# Mutating a nanobody against a DUF4258 domain-containing protein

Target, a DUF4258 domain-containing protein: MRVPPIVTVTRHCLKRVLERAQVYDRIEGLKLVEKVLREGEIVDERGRHLLVKLGKHYIILRRAEEGYLAVSYTIGVVPRGFTERLRGRRFEPGFTIKLARSRR

Starting nanobody, numbered sequentially along the chain: QVQLVESGGGLVQPGGRLRLSCAASGFTSNEYLLQWYRQSPGTERELVAAIVSGFESLDYGDSVKGRFTISRDNAKTTVYLEMNSLKPEDTATYYCSAERSSREYWGRGTQVTVSS

The predicted pose of the binder on its target:
Amino acid sequence: MRVPPIVTVTRHCLKRVLERAQVYDRIEGLKLVEKVLREGEIVDERGRHLLVKLGKHYIILRRAEEGYLAVSYTIGVVPRGFTERLRGRRFEPGFTIKLARSRR
Amino acid sequence: QVQLVESGGGLVQPGGRLRLSCAASGFTSNEYLLQWYRQSPGTERELVAAIVSGFESLDYGDSVKGRFTISRDNAKTTVYLEMNSLKPEDTATYYCSAERSSREYWGRGTQVTVSS
Repeated sequence: MRVPPIVTVTRHCLKRVLERAQVYDRIEGLKLVEKVLREGEIVDERGRHLLVKLGKHYIILRRAEEGYLAVSYTIGVVPRGFTERLRGRRFEPGFTIKLARSRR
Repeated sequence: QVQLVESGGGLVQPGGRLRLSCAASGFTSNEYLLQWYRQSPGTERELVAAIVSGFESLDYGDSVKGRFTISRDNAKTTVYLEMNSLKPEDTATYYCSAERSSREYWGRGTQVTVSS
């Protein structure tokens, strides 16, 4: 199970979380993203994109030049060819989540 | 009652440095999204930087990226904005904001003036 150590949550991804997971604010949305990334599994990889799954939660990661971006979120069913709608799209970065080690 | 108090603003020359502080009190938890916004006359407020527990800097506007840094006090409810290489276009009222459970709180603002 490969977990990227640092992931930047894009504004689009967080918006999708708020819309689809019915969480109340951006903090709860970020906590859900962190949980999916920390506890979930990479279940598909296509080009620069990884699909991470935890239960019915899916997050799409994109490999960028300076790390990974969480670019989208969905719940339930992931469309075949999940990267097709991402092709050529630019996403504005937001909060960065550190998934590596705890600290002192 | 939630209160946000900004301080550290003032007059500074181009190329100068300032550190803004936002002291937060009255919160029922330590989990708030704390943000710096700024507004110049005739413009809309714009996000400068934000921080939350377990997360660090994000969303610097293009014009402040690399020059401004958000941080927080480890043991306190104080958030800082370090502003370096200040330019006249950074002149604005800087506001501290907090968000939790769809509620938004705002400070009164602190003036930063960058003038040659």

Every structure and effect here comes from computer prediction, with no laboratory measurement.

## 1. E31D + L33E + I51L

The binder's Glu31 pairs with target Lys31, Leu33 packs against target Arg26, Ile27 and Phe95, and Ile51 grazes Phe95. How does this variant compare with its parent, the starting sequence?

Prediction: It ranks lower, with no reliable binding pose. Placing a charge against nonpolar Ile27 and Phe95 may be the cost.

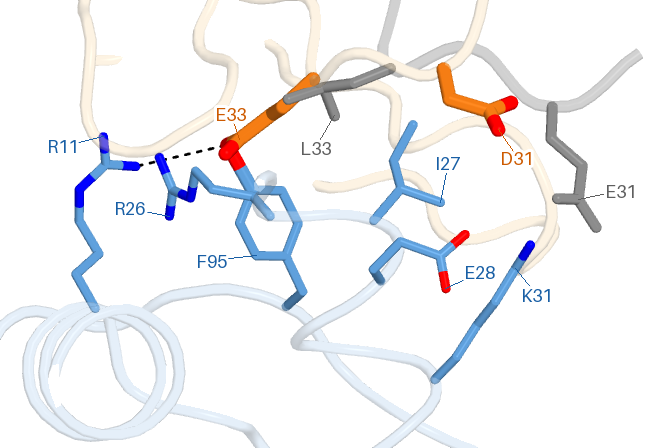
L33E and E31D near target Arg26, Ile27, Lys31 and Phe95, with old side chains gray, new ones orange and target residues blue. Only one of the repeated predictions is pictured each time, with dashes for its possible hydrogen bonds; the text follows the consensus of the predictions, so the two can differ.

## 2. R100L + S101E

In the binder's CDR3, Arg100 forms salt bridges with target Asp25 and Glu28, and Ser101's backbone hydrogen-bonds to Asp25. What do these mutations do?

Prediction: They are predicted to diminish binding, and no dependable pose emerges. Removing a positive charge and adding a negative one probably suits this acidic patch poorly.

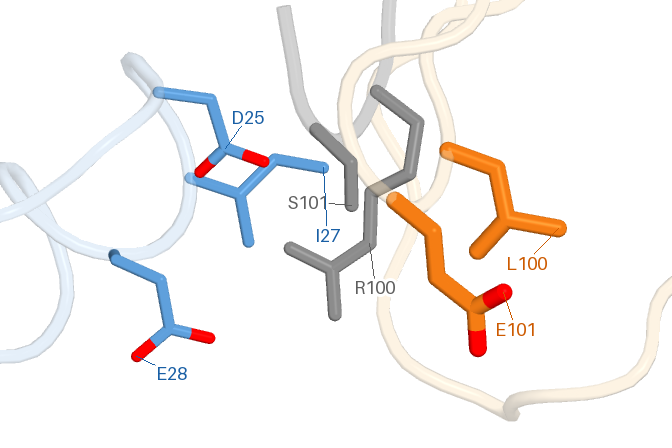
R100L and S101E beside target Asp25, Ile27 and Glu28.

## 3. A50I + D59E + R100N

The binder's Ala50 rests on target Phe95, Asp59 pairs with target Arg11, and Arg100 bridges target Asp25 and Glu28. What happens when all three change?

Prediction: The variant ranks lower and its placement is uncertain. Asparagine cannot form arginine's salt bridges, though crowding by Ile50 could also contribute.

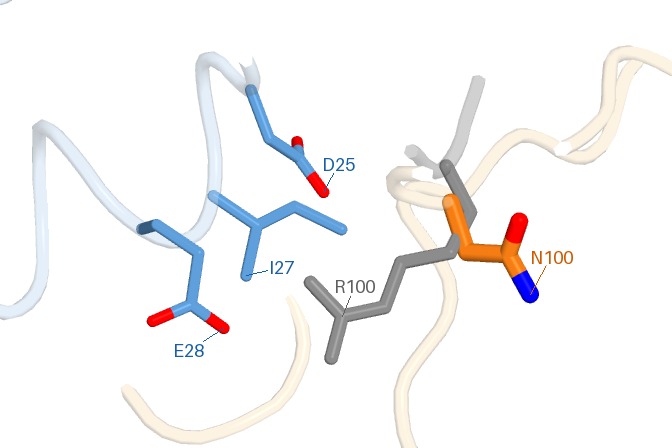
R100N beside target Asp25, Ile27 and Glu28.

## 4. L58I + D59F + S102A

The binder's Leu58 brushes target Phe95, Asp59 pairs with target Arg11, and Ser102 hydrogen-bonds to target Tyr24's backbone. How does the variant fare?

Prediction: It is predicted to be neutral. Ile58 makes a backbone hydrogen bond with target Thr96, Phe59 lies against target Gly94 and Phe95, and Ala102 has no lasting contact. Gains may offset losses.

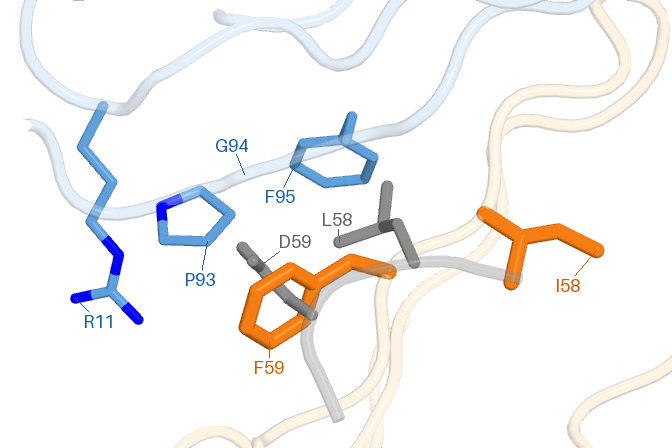
D59F and L58I near target Arg11, Gly94 and Phe95, with the old binder laid onto the new pose.

## 5. Y32I + L58I + S102H

The binder's Tyr32 and Leu58 only graze target Ile27 and Phe95, respectively, while Ser102 bonds to target Tyr24's backbone. What is the effect?

Prediction: The variant is expected to enhance affinity and becomes the parent sequence. His102 packs against Tyr24, plausibly a favorable meeting of rings, while both isoleucines make little contact. The binder's Ser57 and Tyr60 also gain hydrogen bonds to target Thr96 and Arg11, so the credit cannot be assigned.

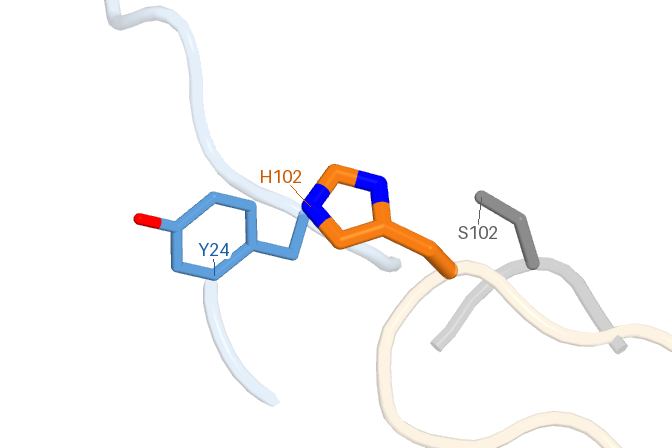
S102H beside target Tyr24.

## 6. E31D + S57A

The binder's Glu31 pairs with target Lys31, and Ser57 touches target Phe95 while hydrogen-bonding to Thr96's backbone. What follows from trimming both?

Prediction: The pair is predicted to boost binding, giving the new parent sequence. Asp31 keeps the salt bridge, and Ala57 stays on Phe95 without the hydrogen bond. A new bridge from binder Glu56 to target Lys98 may help, although some bonds elsewhere disappear.

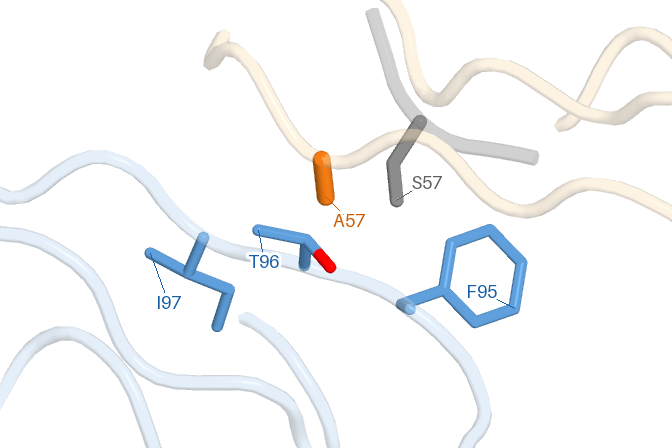
S57A beside target Phe95, Thr96 and Ile97.

## 7. D31I + F55Y + D59P

The binder's Asp31 pairs with target Lys31, Phe55 lies against the target helix at Leu30, Lys31 and Glu34, and Asp59 rests on target Gly94 and Phe95. How does this combination rank?

Prediction: It ranks far lower, without a trustworthy pose. The removed charge, the added hydroxyl or proline's backbone constraint could each be responsible.

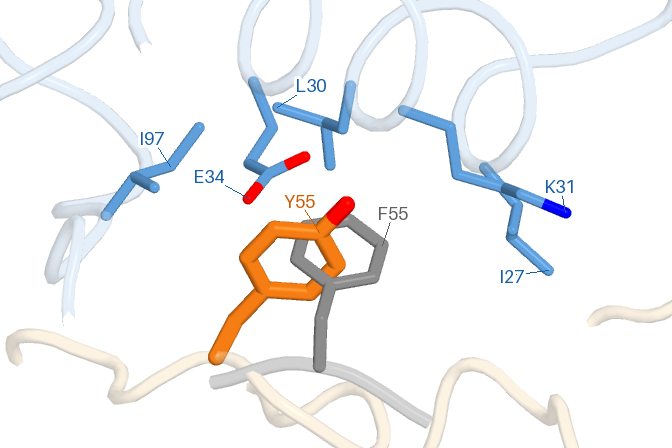
F55Y near target Leu30, Lys31 and Glu34, with the variant laid onto the parent's pose.

## 8. L33P + F55Y

The binder's Leu33 contacts target Ile27 and Phe95, and Phe55 sits on the target helix. What do proline and tyrosine do here?

Prediction: They are predicted to destabilize the complex greatly, leaving no convincing pose. Proline may distort the binder's backbone, and tyrosine may fit poorly, but neither is tested alone.

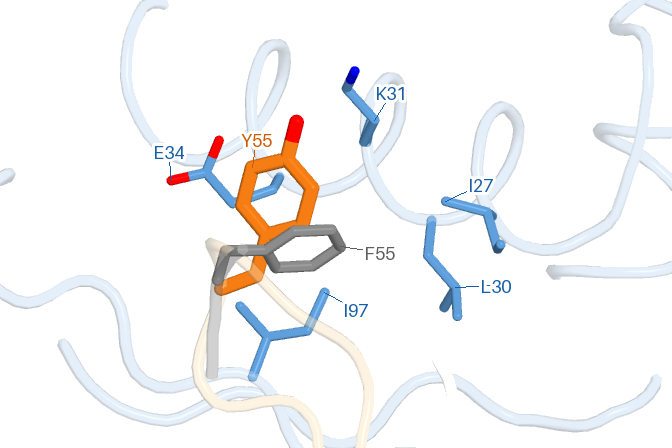
F55Y near target Leu30, Lys31 and Glu34, with the variant laid onto the parent's pose.

## 9. L33W + I58Y

The binder's Leu33 meets target Ile27 and Phe95, while Ile58 pairs backbone to backbone with target Thr96. What is the effect of larger rings?

Prediction: The variant is expected to reduce affinity sharply, and the model cannot place it reliably. The added bulk may hold the surfaces apart.

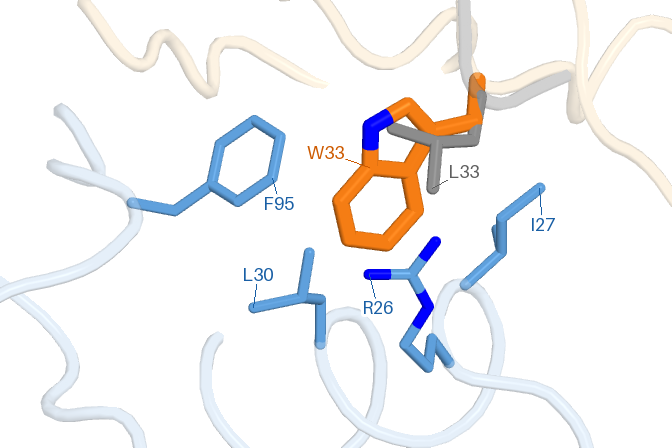
L33W among target Arg26, Ile27, Leu30 and Phe95.

## 10. F55K + E99K

The binder's Phe55 touches target Leu30, Lys31 and Glu34, and Glu99 forms a salt bridge with target Arg26. How do two lysines fare?

Prediction: They are predicted to be strongly deleterious, with no settled pose. Repulsion from Lys31 and Arg26 is a plausible cause.

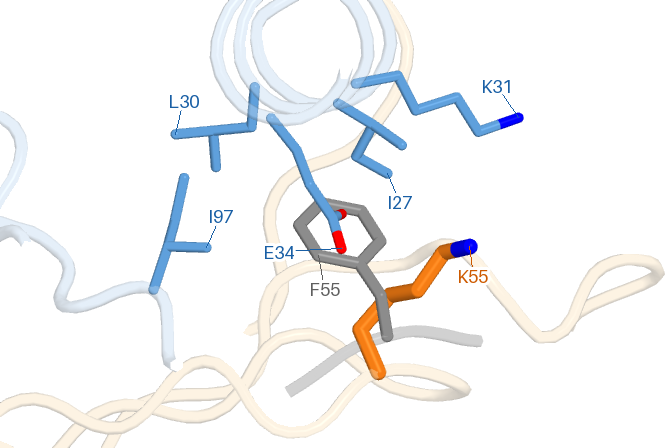
F55K near target Leu30, Lys31 and Glu34.

## 11. L33E + E99Q + S101A

The binder's Leu33 contacts target Ile27 and Phe95, Glu99 pairs with target Arg26, and Ser101 touches target Tyr24 and Asp25. What happens when the negative charge moves?

Prediction: The variant ranks far lower. Glu33 takes over the Arg26 bridge but loses Phe95, Gln99 makes only faint contact, and Ala101 keeps serine's contacts. The relocated bridge apparently cannot replace nonpolar packing.

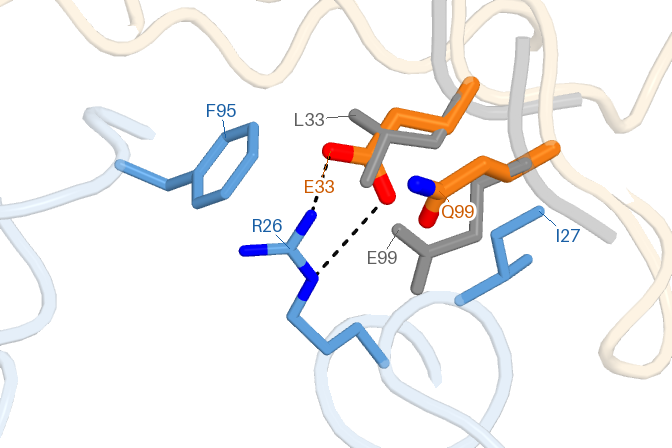
L33E and E99Q near target Arg26, Ile27 and Phe95.

## 12. F55L + D59N

The binder's Phe55 lies on target Leu30, Lys31 and Glu34, and Asp59 on target Gly94 and Phe95. What do these mutations change?

Prediction: The ranking is about the same. Leu55 retains Leu30 and Lys31, Asn59 packs as before, and binder Glu56 loses target Lys98. Neither the ring nor the charge seems essential.

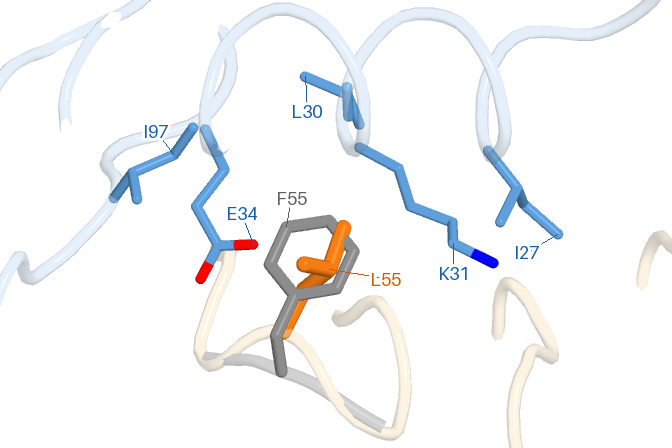
F55L near target Leu30, Lys31 and Glu34.

## 13. F55L + S101R

The binder's Phe55 meets the target helix, while Ser101 touches target Tyr24 and bonds to Asp25. How does this pair compare?

Prediction: It is predicted to be neutral. Leu55 keeps all three helix contacts, while binder Glu56 loses target Lys98. Arg101 leaves Tyr24 but retains the Asp25 bond, probably because that bond uses its backbone.

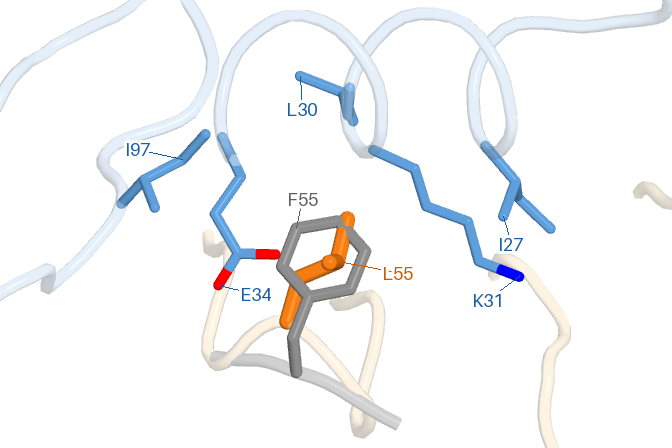
F55L beside target Leu30, Lys31 and Glu34.

## 14. I58L + R100S

The binder's Ile58 bonds to target Thr96's backbone, and Arg100 bridges target Asp25 and Glu28. What is the result?

Prediction: The variant is predicted to diminish binding. Leu58 preserves its bond, but Ser100 makes no persistent contact, and the binder's Ser101 and Glu56 lose bonds to target Asp25 and Lys98. Losing arginine is the likelier cause.

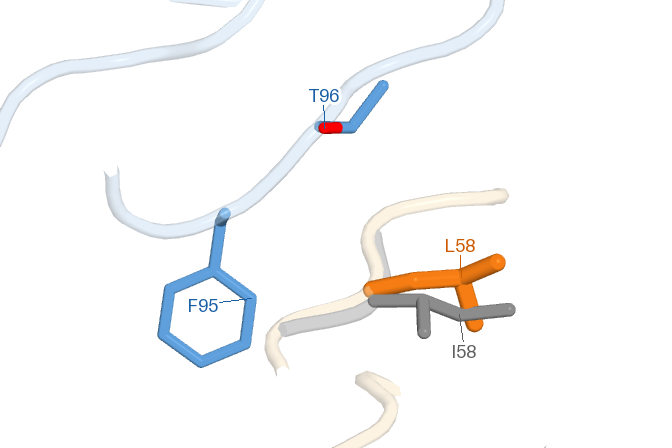
I58L beside target Phe95 and Thr96.

## 15. D31S + L33V

The binder's Asp31 pairs with target Lys31, and Leu33 spans target Ile27 and Phe95. How do smaller side chains perform?

Prediction: They are predicted to be deleterious. Ser31 loses the salt bridge, and Val33 seems too short to reach Phe95. The binder's Arg100 and Ser101 also lose their bonds to the target's acidic patch.

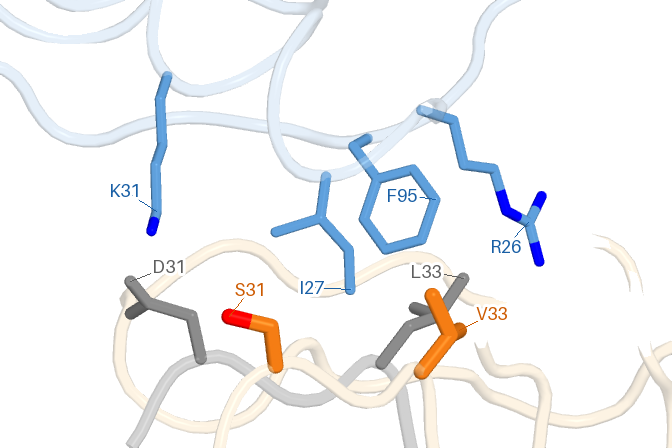
L33V and D31S near target Ile27, Lys31 and Phe95.

## 16. V52P + F55I

In the binder's CDR2, Val52 touches target Phe95, and Phe55 touches target Leu30, Lys31 and Glu34. What do these replacements do?

Prediction: They are predicted to stabilize the complex and are carried forward. Pro52 reaches target Ile27 and Leu30 as well as Phe95, and Ile55 keeps the helix contacts. The binder's Leu33 and Ala57 gain target Arg26 and Ile97, respectively. Broader packing may outweigh the salt bridges that binder Glu56 and Arg100 lose.

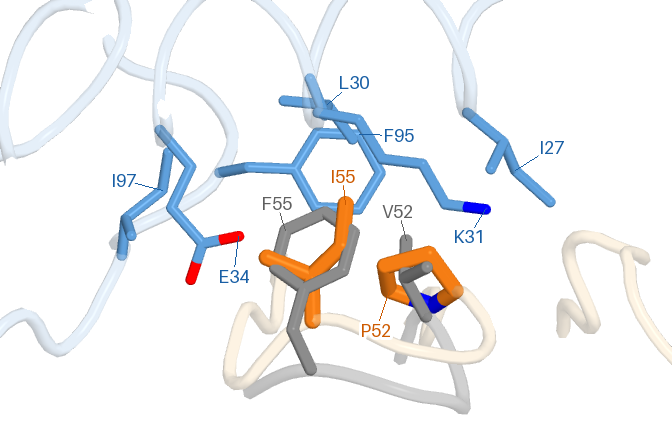
F55I and V52P among target Ile27, Leu30, Lys31, Glu34 and Phe95.

## The resulting design

The best design overall carries E31D + Y32I + V52P + F55I + S57A + L58I + S102H. It ranks far higher than the start, with a moderately confident predicted interface.

Final sequence: QVQLVESGGGLVQPGGRLRLSCAASGFTSNDILLQWYRQSPGTERELVAAIPSGIEAIDYGDSVKGRFTISRDNAKTTVYLEMNSLKPEDTATYYCSAERSHREYWGRGTQVTVSS

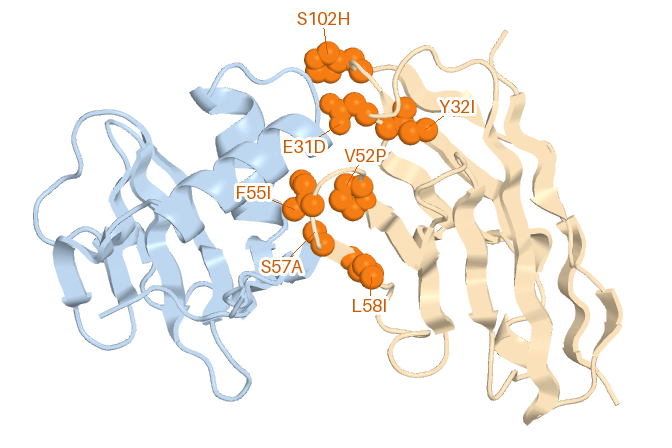
The final complex, with the target pale blue, the binder pale orange and mutated side chains as orange spheres.

The predictions favor small to medium nonpolar side chains over the target's Ile27, Leu30, Phe95 and Ile97. The binder supplies these with Leu33, Ala50, Pro52, Ile55 and Ala57, while its Glu56 and Ile58 pair with the target strand through their backbones.

Around this core, they favor acidic binder residues at 31 and 99, facing target Lys31 and Arg26, and histidine at 102 against target Tyr24. Binder positions 59 and 101 tolerate some substitutions. Arg100 appears worth keeping, since every variant replacing it ranks lower, although the final design's contacts do not explain why.

The predictions argue against replacing the binder's Leu33, placing tyrosine or lysine at 55, or removing the negative charge at 31 or 99. Each of these warnings rests on mutations tested in combination.